# Mutating an antibody against a SnoaL-like protein

The target was a SnoaL-like domain-containing protein from Elstera, possibly just one domain of it.

Target sequence: MTSVPPIDPFQRYLENLTAETVPHLAELVAGDVRFIDPFHDVSGIAATERVFAAIFVSLKNVRFTVIDKAWSGNAWYLRWRFEAERPQGGQILAFDGMSELYFDADNRVRLYRDHWDAATGFYEKLPVLGWVLRLLRRKIASAA

The starting binder was an antibody Fv, with a heavy chain (HC) and a light chain (LC).

Starting sequences: VH: QVQLVESGPGRVKPSQTLSLTCTVSGDSISRSFSSWNWIRQPAGKELEWIGRIFSSGTTYYNPSLKSRVTISVDRSKNEFSLTLNSVTAADTAVYFCGRLNLTTGLEYWGQGTLVTVSS VL: AIQMTQSPSTLSASVGDRVTITCRASQDIRSNLAWYQQKPGKAPKLLIYDATSLESGVPTRFSGSGSGTEFTLTISSLQPDDFASYYCQQNGRQATFGRGTKVEIK

Backbone model:
């Protein structure tokens, strides 16, 4: 009989996420966690924390709101809304995404995959996702 | 039932090293969603957070103490420890260990141990 | 580093009084705030977590409110057992306590 890992700590982490609470991730994930999103595939707590910390370097008033959650029998899925402001001008950046979370036997996330709509935020309205701009620069550079 | 118990010498000479151990029973030191904390309180004064160690081994310290403090864990003994170097009379206090649950707070505290720094 | 400003430092009250204690954070901490009660010679006891959630076994006369930078602990009708010191605490990289509020018999 498979027990369902508790999801409320992770939901609370996400909804209360600030630059100061990014390190609490170490209590939610395995030491060898693999984090994947459209532009990252990193392993380990330190590398994953750097991805999360980067959000707060470029944006203000960052908010995640969990809209829905579902247990599939082997993974948790959290649907969330991301909102933030650009530092200058207060332009609002907003999009929905989904975290796909696989837990180990100690109820720590071992595989953390984020899905979000790169098309709506791909080009310009997500500089907090500076990896979008870095990816474009790398592609341009490699083509030269 | 989770219990935390501080142990160590009650008296430490100035300039020496204060060492305390917190023994954890009824819970695993490797438990997720927790950090293991040291807090102190001089007689008649406020609580001062010293530092924490997460189950991952990551540590954070009070900046005012950072140069002198080390917190470590011994998973085989289910314990965590405080080392405070170069103590002075200002370090005389009751020292508490505590488990901080990421979702709630410091639910479990040790009873506290008085450490006196004197010649 | 996040600073916690707690007021008042001392409060004199009578049994049955409504008591309000405030805590201000130097930056937005969302709801990452807890309240503790401490009696002389004892370890602190968790009362409120996540700014507003009552810990199991804590009387319902205790309540917490606020988010962001301003937080309040309220005791709706002070009881003899409630004369104690109260601390707020934020939980970020550090677990910073406020300086405390001593609630005394008037």
């Amino acid at each position: 009989m498979t027990s369902v890992p508790p999801i409320d700590p992770f939901q609370r982490y996400l909804e209360n996420l600030t630059a100061e609470t990014v390190p609490h991730l170490a209590e939610l994930v395995a030491g060898d966690v693999r984090f994947i999103d459209p532009f990252h595939d990193v392993s380990g707590i330190a590398a994953t924390e750097r991805v999360f910390a980067a959000i707060f370097v470029s944006l203000k008033n960052v908010r995640f709101t969990v809209i829905d959650k579902a247990w599939s029998g082997n993974a948790w899925y959290l649907r969330w809304r991301f909102e933030a402001e650009r530092p200058q001008g207060g332009q609002i950046l907003a999009f929905d995404g989904m975290s796909e979370l696989y837990f180990d036997a100690d109820n720590r996330v071992r595989l953390y995959r984020d899905h979000w709509d790169a098309a709506t935020g791909f080009y310009e309205k997500l500089p907090v996702l500076g990896w979008v701009l870095r990816l474009l620069r790398r592609k341009i550079a490699s083509a030269a | 039932q989770v219990q935390l118990v501080e142990s160590g010498p009650g008296r430490v000479k100035p300039s020496q090293t204060l060492s305390l151990t917190c023994t954890v029973s009824g819970d695993s030191i490797s438990r997720s969603f927790s950090s293991w904390n040291w807090i102190r309180q001089p007689a008649g004064k406020e609580l001062e957070w010293i530092g924490r160690i997460f189950s991952s081994g990551t540590t954070y310290y009070n900046p005012s103490l950072k140069s002198r403090v080390t917190i470590s864990v011994d998973r085989s003994k289910n314990e965590f420890s405080l080392t405070l170097n170069s103590v002075t009379a200002a370090d005389t206090a009751v020292y508490f260990c505590g488990r901080l649950n990421l979702t709630t707070g410091l639910e479990y505290w040790g009873q506290g141990t008085l450490v006196t720094v004197s010649s | 580093a996040i600073q916690m400003t707690q007021s008042p430092s001392t409060l004199s009250a009578s049994v049955g009084d409504r008591v309000t204690i405030t805590c201000r954070a130097s930056q937005d901490i969302r709801s990452n705030l807890a309240w503790y009660q401490q009696k002389p010679g004892k370890a602190p006891k968790l009362l409120i977590y996540d700014a507003t959630s009552l810990e199991s076994g804590v009387p319902t006369r205790f309540s917490g409110s606020g988010s962001g930078t301003e937080f309040t602990l309220t005791i709706s009708s002070l009881q003899p057992d409630d004369f104690a010191s109260y601390y707020c605490q934020q939980n970020g990289r550090q677990a910073t306590f406020g300086r405390g509020t001593k609630v005394e018999i008037k």

The site was a mostly helical, polar patch running from target R12 to E27, bordered by R63 and R108 on strands. Below, binder residues carry HC or LC, and unlabelled residues belong to the target. Numbering is sequential along each chain rather than following an antibody scheme. All structures and binding effects here were predicted, not measured.

## 1. HC F54D/LC R93N

HC F54, in CDR-H2, lay against H24 and E27. LC R93, in CDR-L3, formed a salt bridge with E20, touched P23 and hydrogen-bonded to the A19 and E20 backbone.

Once both mutations were introduced, the predicted interaction weakened sharply. No reliable pose emerged, but placing an acid beside E27 while removing a salt bridge could have cost twice over.

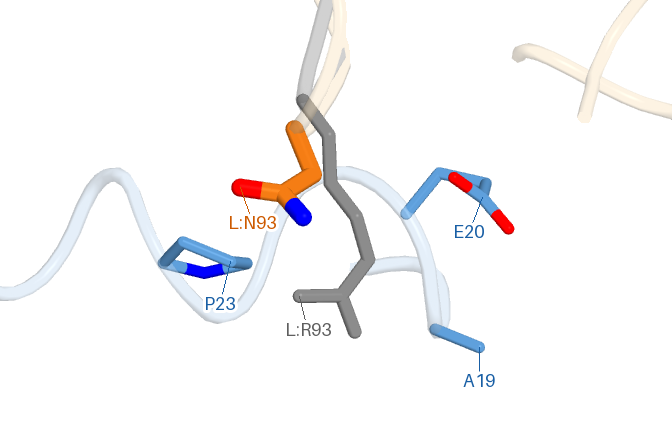
LC R93N near target A19, E20 and P23, with the old side chain gray, the new one orange and target residues blue. In every panel, a dashed line is a polar contact in that particular model; some don't hold up in repeat predictions, and the text doesn't count them.

## 2. HC S30D/S55N/Y60F/LC R93Y

HC S30 grazed R108, HC S55 hydrogen-bonded to E27 and R108, and HC Y60 rested on P23. LC R93 paired with E20.

Binding-wise, this mutant was predicted to be severely impaired. Its placement was too uncertain to read contacts from, though losing the LC R93 charge was again a suspect.

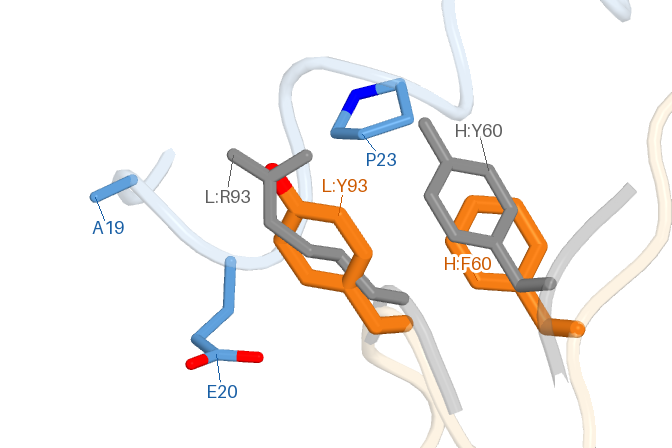
LC R93Y and HC Y60F, with target A19, E20 and P23.

## 3. HC T103D/LC Q94V

HC T103, in CDR-H3, touched P9 and made a backbone hydrogen bond with R12. LC Q94 had no stable contact.

Predicted affinity fell far below the running best, still the starting design. Without a trustworthy pose, the cause remained unclear.

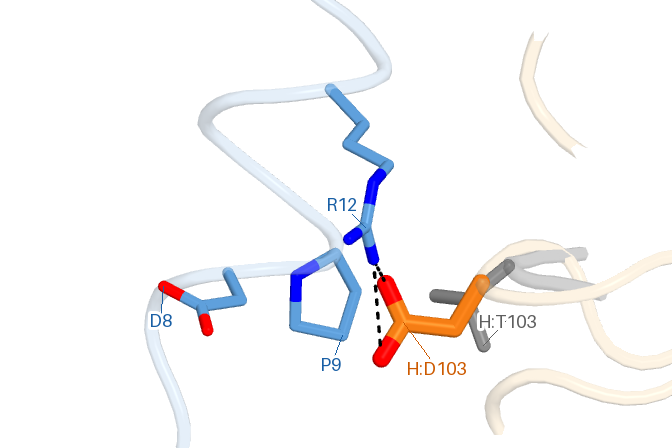
HC T103D, with target D8, P9 and R12.

## 4. LC N32D/N91Q

LC N32, in CDR-L1, sat against N16, while LC N91 brushed T21 and H24.

The computed verdict on binding was much worse. The mutant could not be placed with confidence; perhaps this spot tolerated extra charge or length poorly.

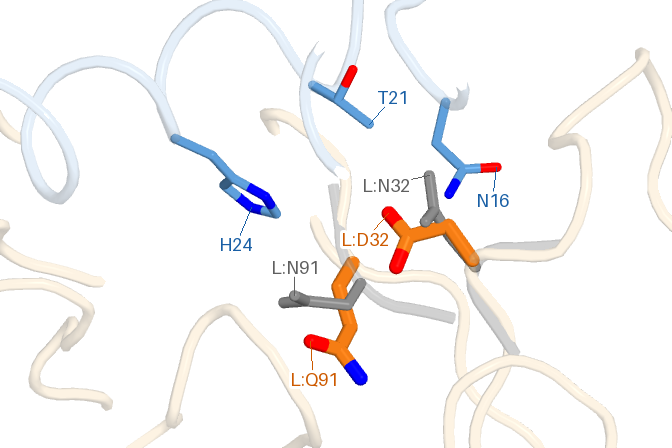
LC N32D/N91Q, with target N16, T21 and H24.

## 5. HC R31S/L100F

HC R31, in CDR-H1, only skimmed E27 and R108. HC L100, in CDR-H3, made no lasting contact.

With these mutations, the modelled interaction strengthened, and the pair became the running best. HC F100 reached H24 and E27, and HC S31 made a backbone hydrogen bond with R108. The larger ring and the removal of a positive charge near R108 may both have helped, outweighing the hydrogen bonds HC S55 lost to E27.

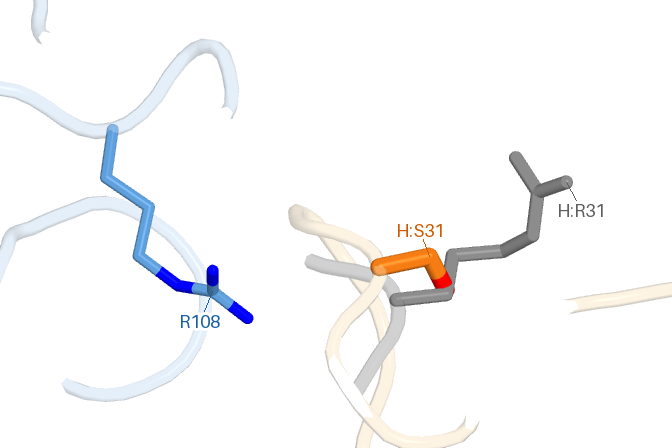
HC R31S, with target R108.

## 6. HC S35R/LC S31L/G92Y/R93M

All four original residues made hydrogen bonds: HC S35 with E27, LC S31 with N16, LC G92 through its backbone with H24, and LC R93 with the A19 and E20 backbone.

Predicted binding was badly impaired, and no dependable pose was found. Removing polar groups and putting a bulky ring in place of a contacting glycine were both plausible causes.

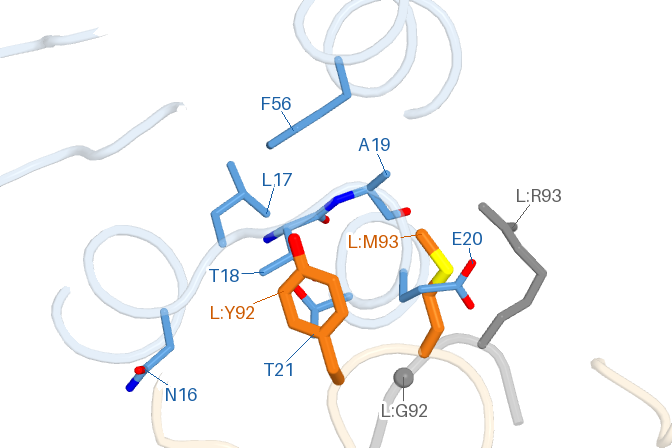
LC R93M/G92Y laid onto the earlier design's pose, with target N16 through T21 and F56.

## 7. HC F33S/S34A/F54Y/L102Y

HC F33 lay against P6, P9, L28 and N107 and shared a backbone hydrogen bond with E27, which HC S34 grazed. HC F54 covered A26 and E27, and HC L102 touched P9, H24, E27 and L28.

Computed affinity improved over the running best, and all four mutations were kept. HC Y102 settled against R12, Y13, T21 and H24, with a backbone hydrogen bond to E27. HC Y54 added a hydrogen bond to H24, while HC S33 touched only E27. Tyrosine's mix of ring and hydroxyl may have suited this polar surface, though no mutation was tested alone.

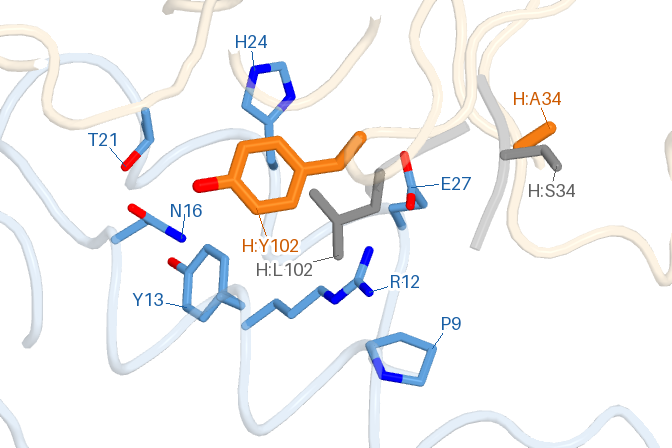
HC L102Y/S34A, with target P9, R12, Y13, N16, T21, H24 and E27.

## 8. HC N101T/LC A95L

HC N101 made only glancing contact with E27, and LC A95 had no persistent partner.

The verdict was improved predicted binding, making this the new running best. Neither mutated position gained a contact. Instead, HC Y60 hydrogen-bonded to the P23 backbone, and LC R93 gained a salt bridge with E49 and another hydrogen bond to E20, while HC Y54 lost its bond to H24. The effect was probably indirect, through loop positioning.

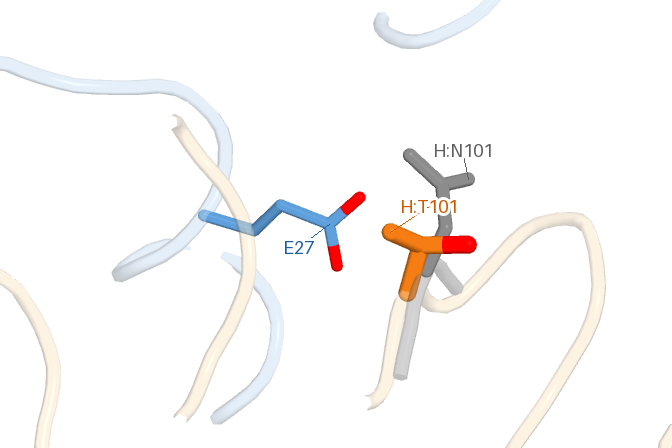
HC N101T, with target E27.

## 9. HC S30Q/Y60W/Y102T/LC D50L

HC S30 brushed D106 and R108. HC Y60 touched and hydrogen-bonded to P23 and E49, HC Y102 lay against R12, Y13, T21 and H24, and LC D50, in CDR-L2, formed a salt bridge with R12.

Once these mutations were introduced, the predicted interaction weakened. HC W60 kept only its packing against P23, HC T102 contacted just H24 and E27, and LC L50 touched R12 without pairing with its charge. The lost polar interactions likely contributed.

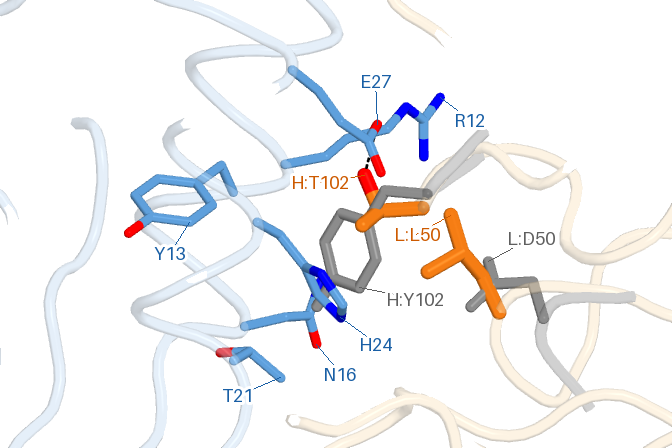
HC Y102T/LC D50L, with target R12, Y13, N16, T21, H24 and E27.

## 10. HC S32L/LC D50T

HC S32 made a backbone hydrogen bond with R108, and LC D50 paired with R12.

Binding-wise, the mutant was predicted to be impaired. HC L32 leaned on R108, LC T50 only grazed R12 and N16, and HC S55 lost its bond to R108. Both arginines thus lost polar partners, a plausible reason for the decline.

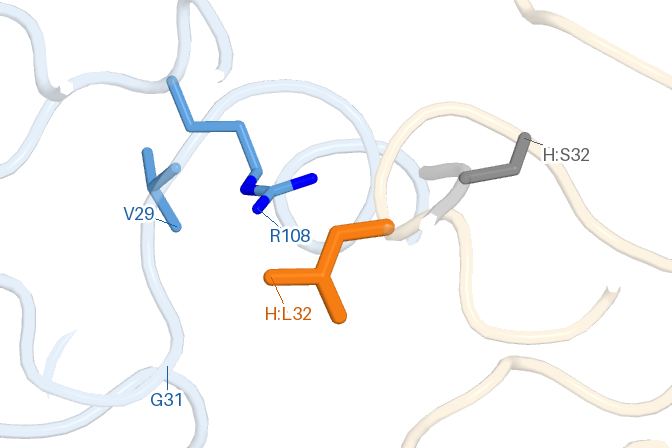
HC S32L, with the old binder laid onto the new pose and target V29, G31 and R108 drawn.

## 11. HC Y60R/Y102K

HC Y60 spanned P23 and E49, while HC Y102 touched R12, Y13, T21 and H24.

Modelled affinity dropped far below the running best. HC R60 hardly reached P23, HC K102 kept only a backbone bond to E27, and the LC R93 salt bridge with E49 disappeared. Flexible, positive side chains apparently substituted poorly for the rings, and R12 may have repelled the lysine.

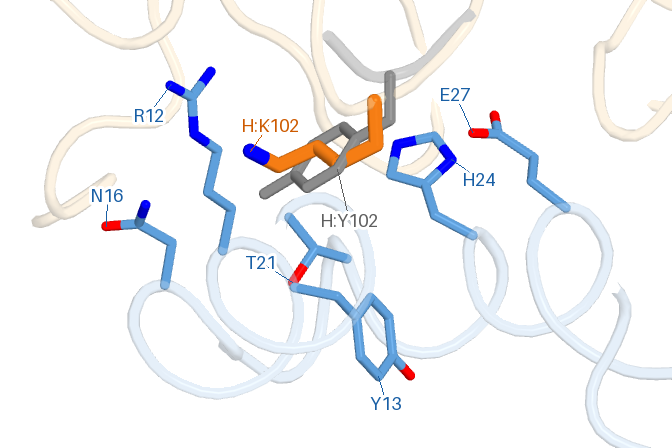
HC Y102K, with target R12, Y13, N16, T21, H24 and E27.

## 12. HC S31N/T103R

Both original contacts were faint: HC S31 with D106 and R108, and HC T103 with R12.

The computed verdict was much worse binding. HC N31 had no stable contact, and HC R103 made a backbone hydrogen bond with R12. HC S55 and HC Y60 lost bonds to R108 and P23, respectively. Positive charge near R12 may have hurt, but the contacts did not explain so large a drop.

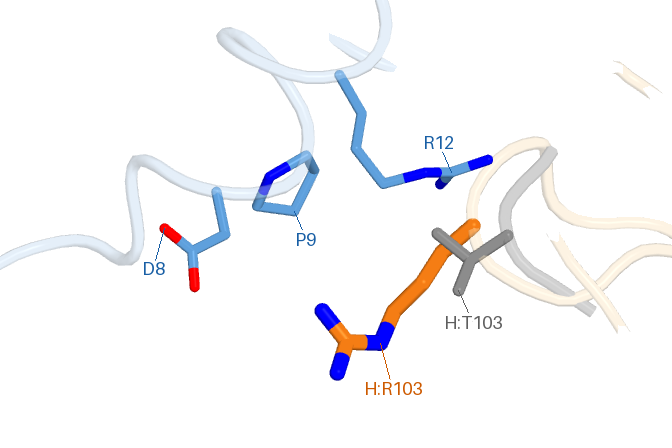
HC T103R, with target D8, P9 and R12.

## 13. HC S32E/R52H/Y54R/Y102A

HC S32 bonded to R108, HC R52 skimmed P23 and H24, and HC Y54 covered A26 and E27. HC Y102 combined broad packing with backbone bonds to R12 and E27.

With all four mutations, the predicted interaction was essentially unaltered, and the running best stayed. HC E32 touched R108, HC R54 touched A26, and HC H52 lost contact. HC A102 retained both backbone bonds and packed against H24. Those bonds may have mattered more than the ring, or the other mutations may have compensated.

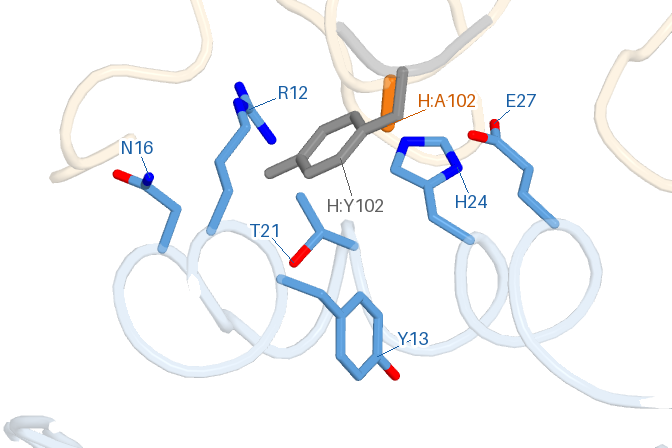
HC Y102A, with target R12, Y13, N16, T21, H24 and E27.

## 14. HC S30D/Y60D

HC S30 lightly touched D106 and R108, and HC Y60 engaged P23 and E49.

Predicted binding was impaired. Neither aspartate held a contact. HC D60 was probably too short to cover P23, and it shared the charge of E49.

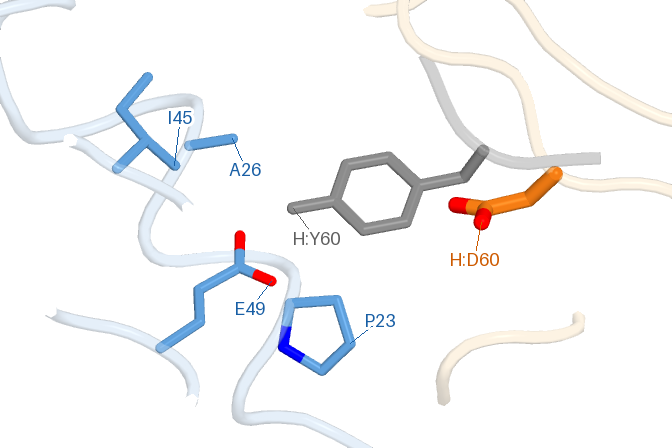
HC Y60D, with target P23, A26, I45 and E49.

## 15. HC Y102S/LC N32D

HC Y102 bonded to R12 and E27 through its backbone and packed from R12 across to H24. LC N32 grazed R12, N16 and T21.

Computed affinity was greatly diminished versus the running best. HC S102 contacted H24 and E27 but lost R12, and LC D32 formed no salt bridge. Since alanine at HC 102 had been tolerated in mutant 13, the missing ring was probably not the whole explanation. The lost backbone bond or the new charge may have contributed.

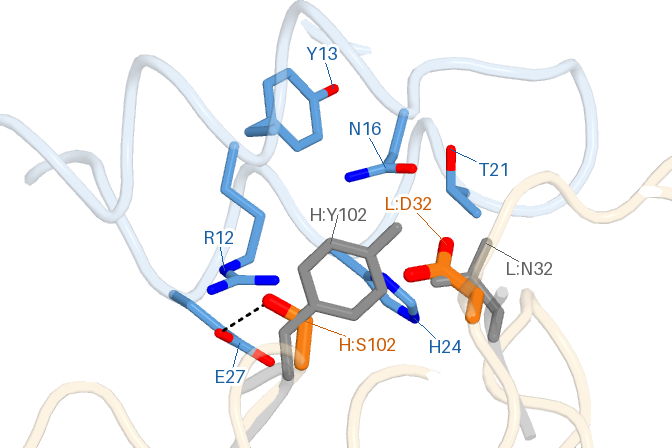
HC Y102S/LC N32D, with target R12, Y13, N16, T21, H24 and E27.

## The final design

Mutant 8 was the overall best, with a confidently modelled interface and far better predicted binding than the start. It carried HC R31S/F33S/S34A/F54Y/L100F/N101T/L102Y and LC A95L.

Final sequences: VH: QVQLVESGPGRVKPSQTLSLTCTVSGDSISSSSASWNWIRQPAGKELEWIGRIYSSGTTYYNPSLKSRVTISVDRSKNEFSLTLNSVTAADTAVYFCGRFTYTTGLEYWGQGTLVTVSS VL: AIQMTQSPSTLSASVGDRVTITCRASQDIRSNLAWYQQKPGKAPKLLIYDATSLESGVPTRFSGSGSGTEFTLTISSLQPDDFASYYCQQNGRQLTFGRGTKVEIK

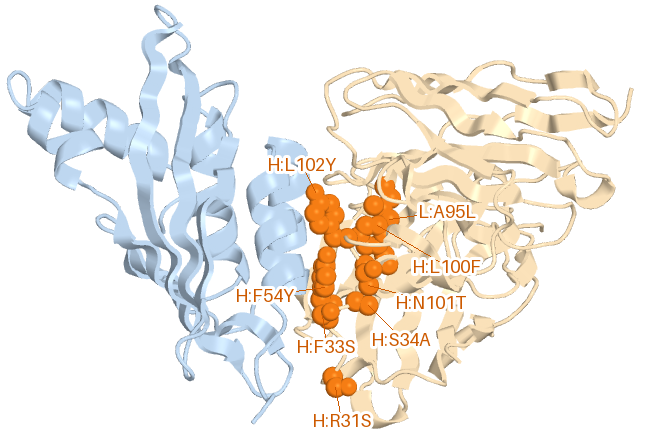
The final complex, with the target pale blue, the binder pale orange and side chains that differ from the start as orange spheres.

## What this target wants

The predictions favored aromatic side chains along the stretch from P23 to E27: tyrosine at HC 54, phenylalanine at HC 100, and tyrosine at HC 60, which both covered P23 and hydrogen-bonded to E49. The best design also had tyrosine at HC 102, although alanine was tolerated in one combination that preserved the backbone bonds to R12 and E27.

Around that center, they favored polar partners: aspartate at LC 50 for R12, arginine at LC 93 for E20 and E49, and serines at HC 32 and HC 55 near R108. Glycine remained at LC 92, where the backbone bonded to H24.

They disfavored replacing HC Y60, LC D50 or LC R93, adding charge at HC 103 or LC 32, and putting lysine at HC 102. Every mutant combined several mutations, so these preferences remain inferences from the pattern as a whole.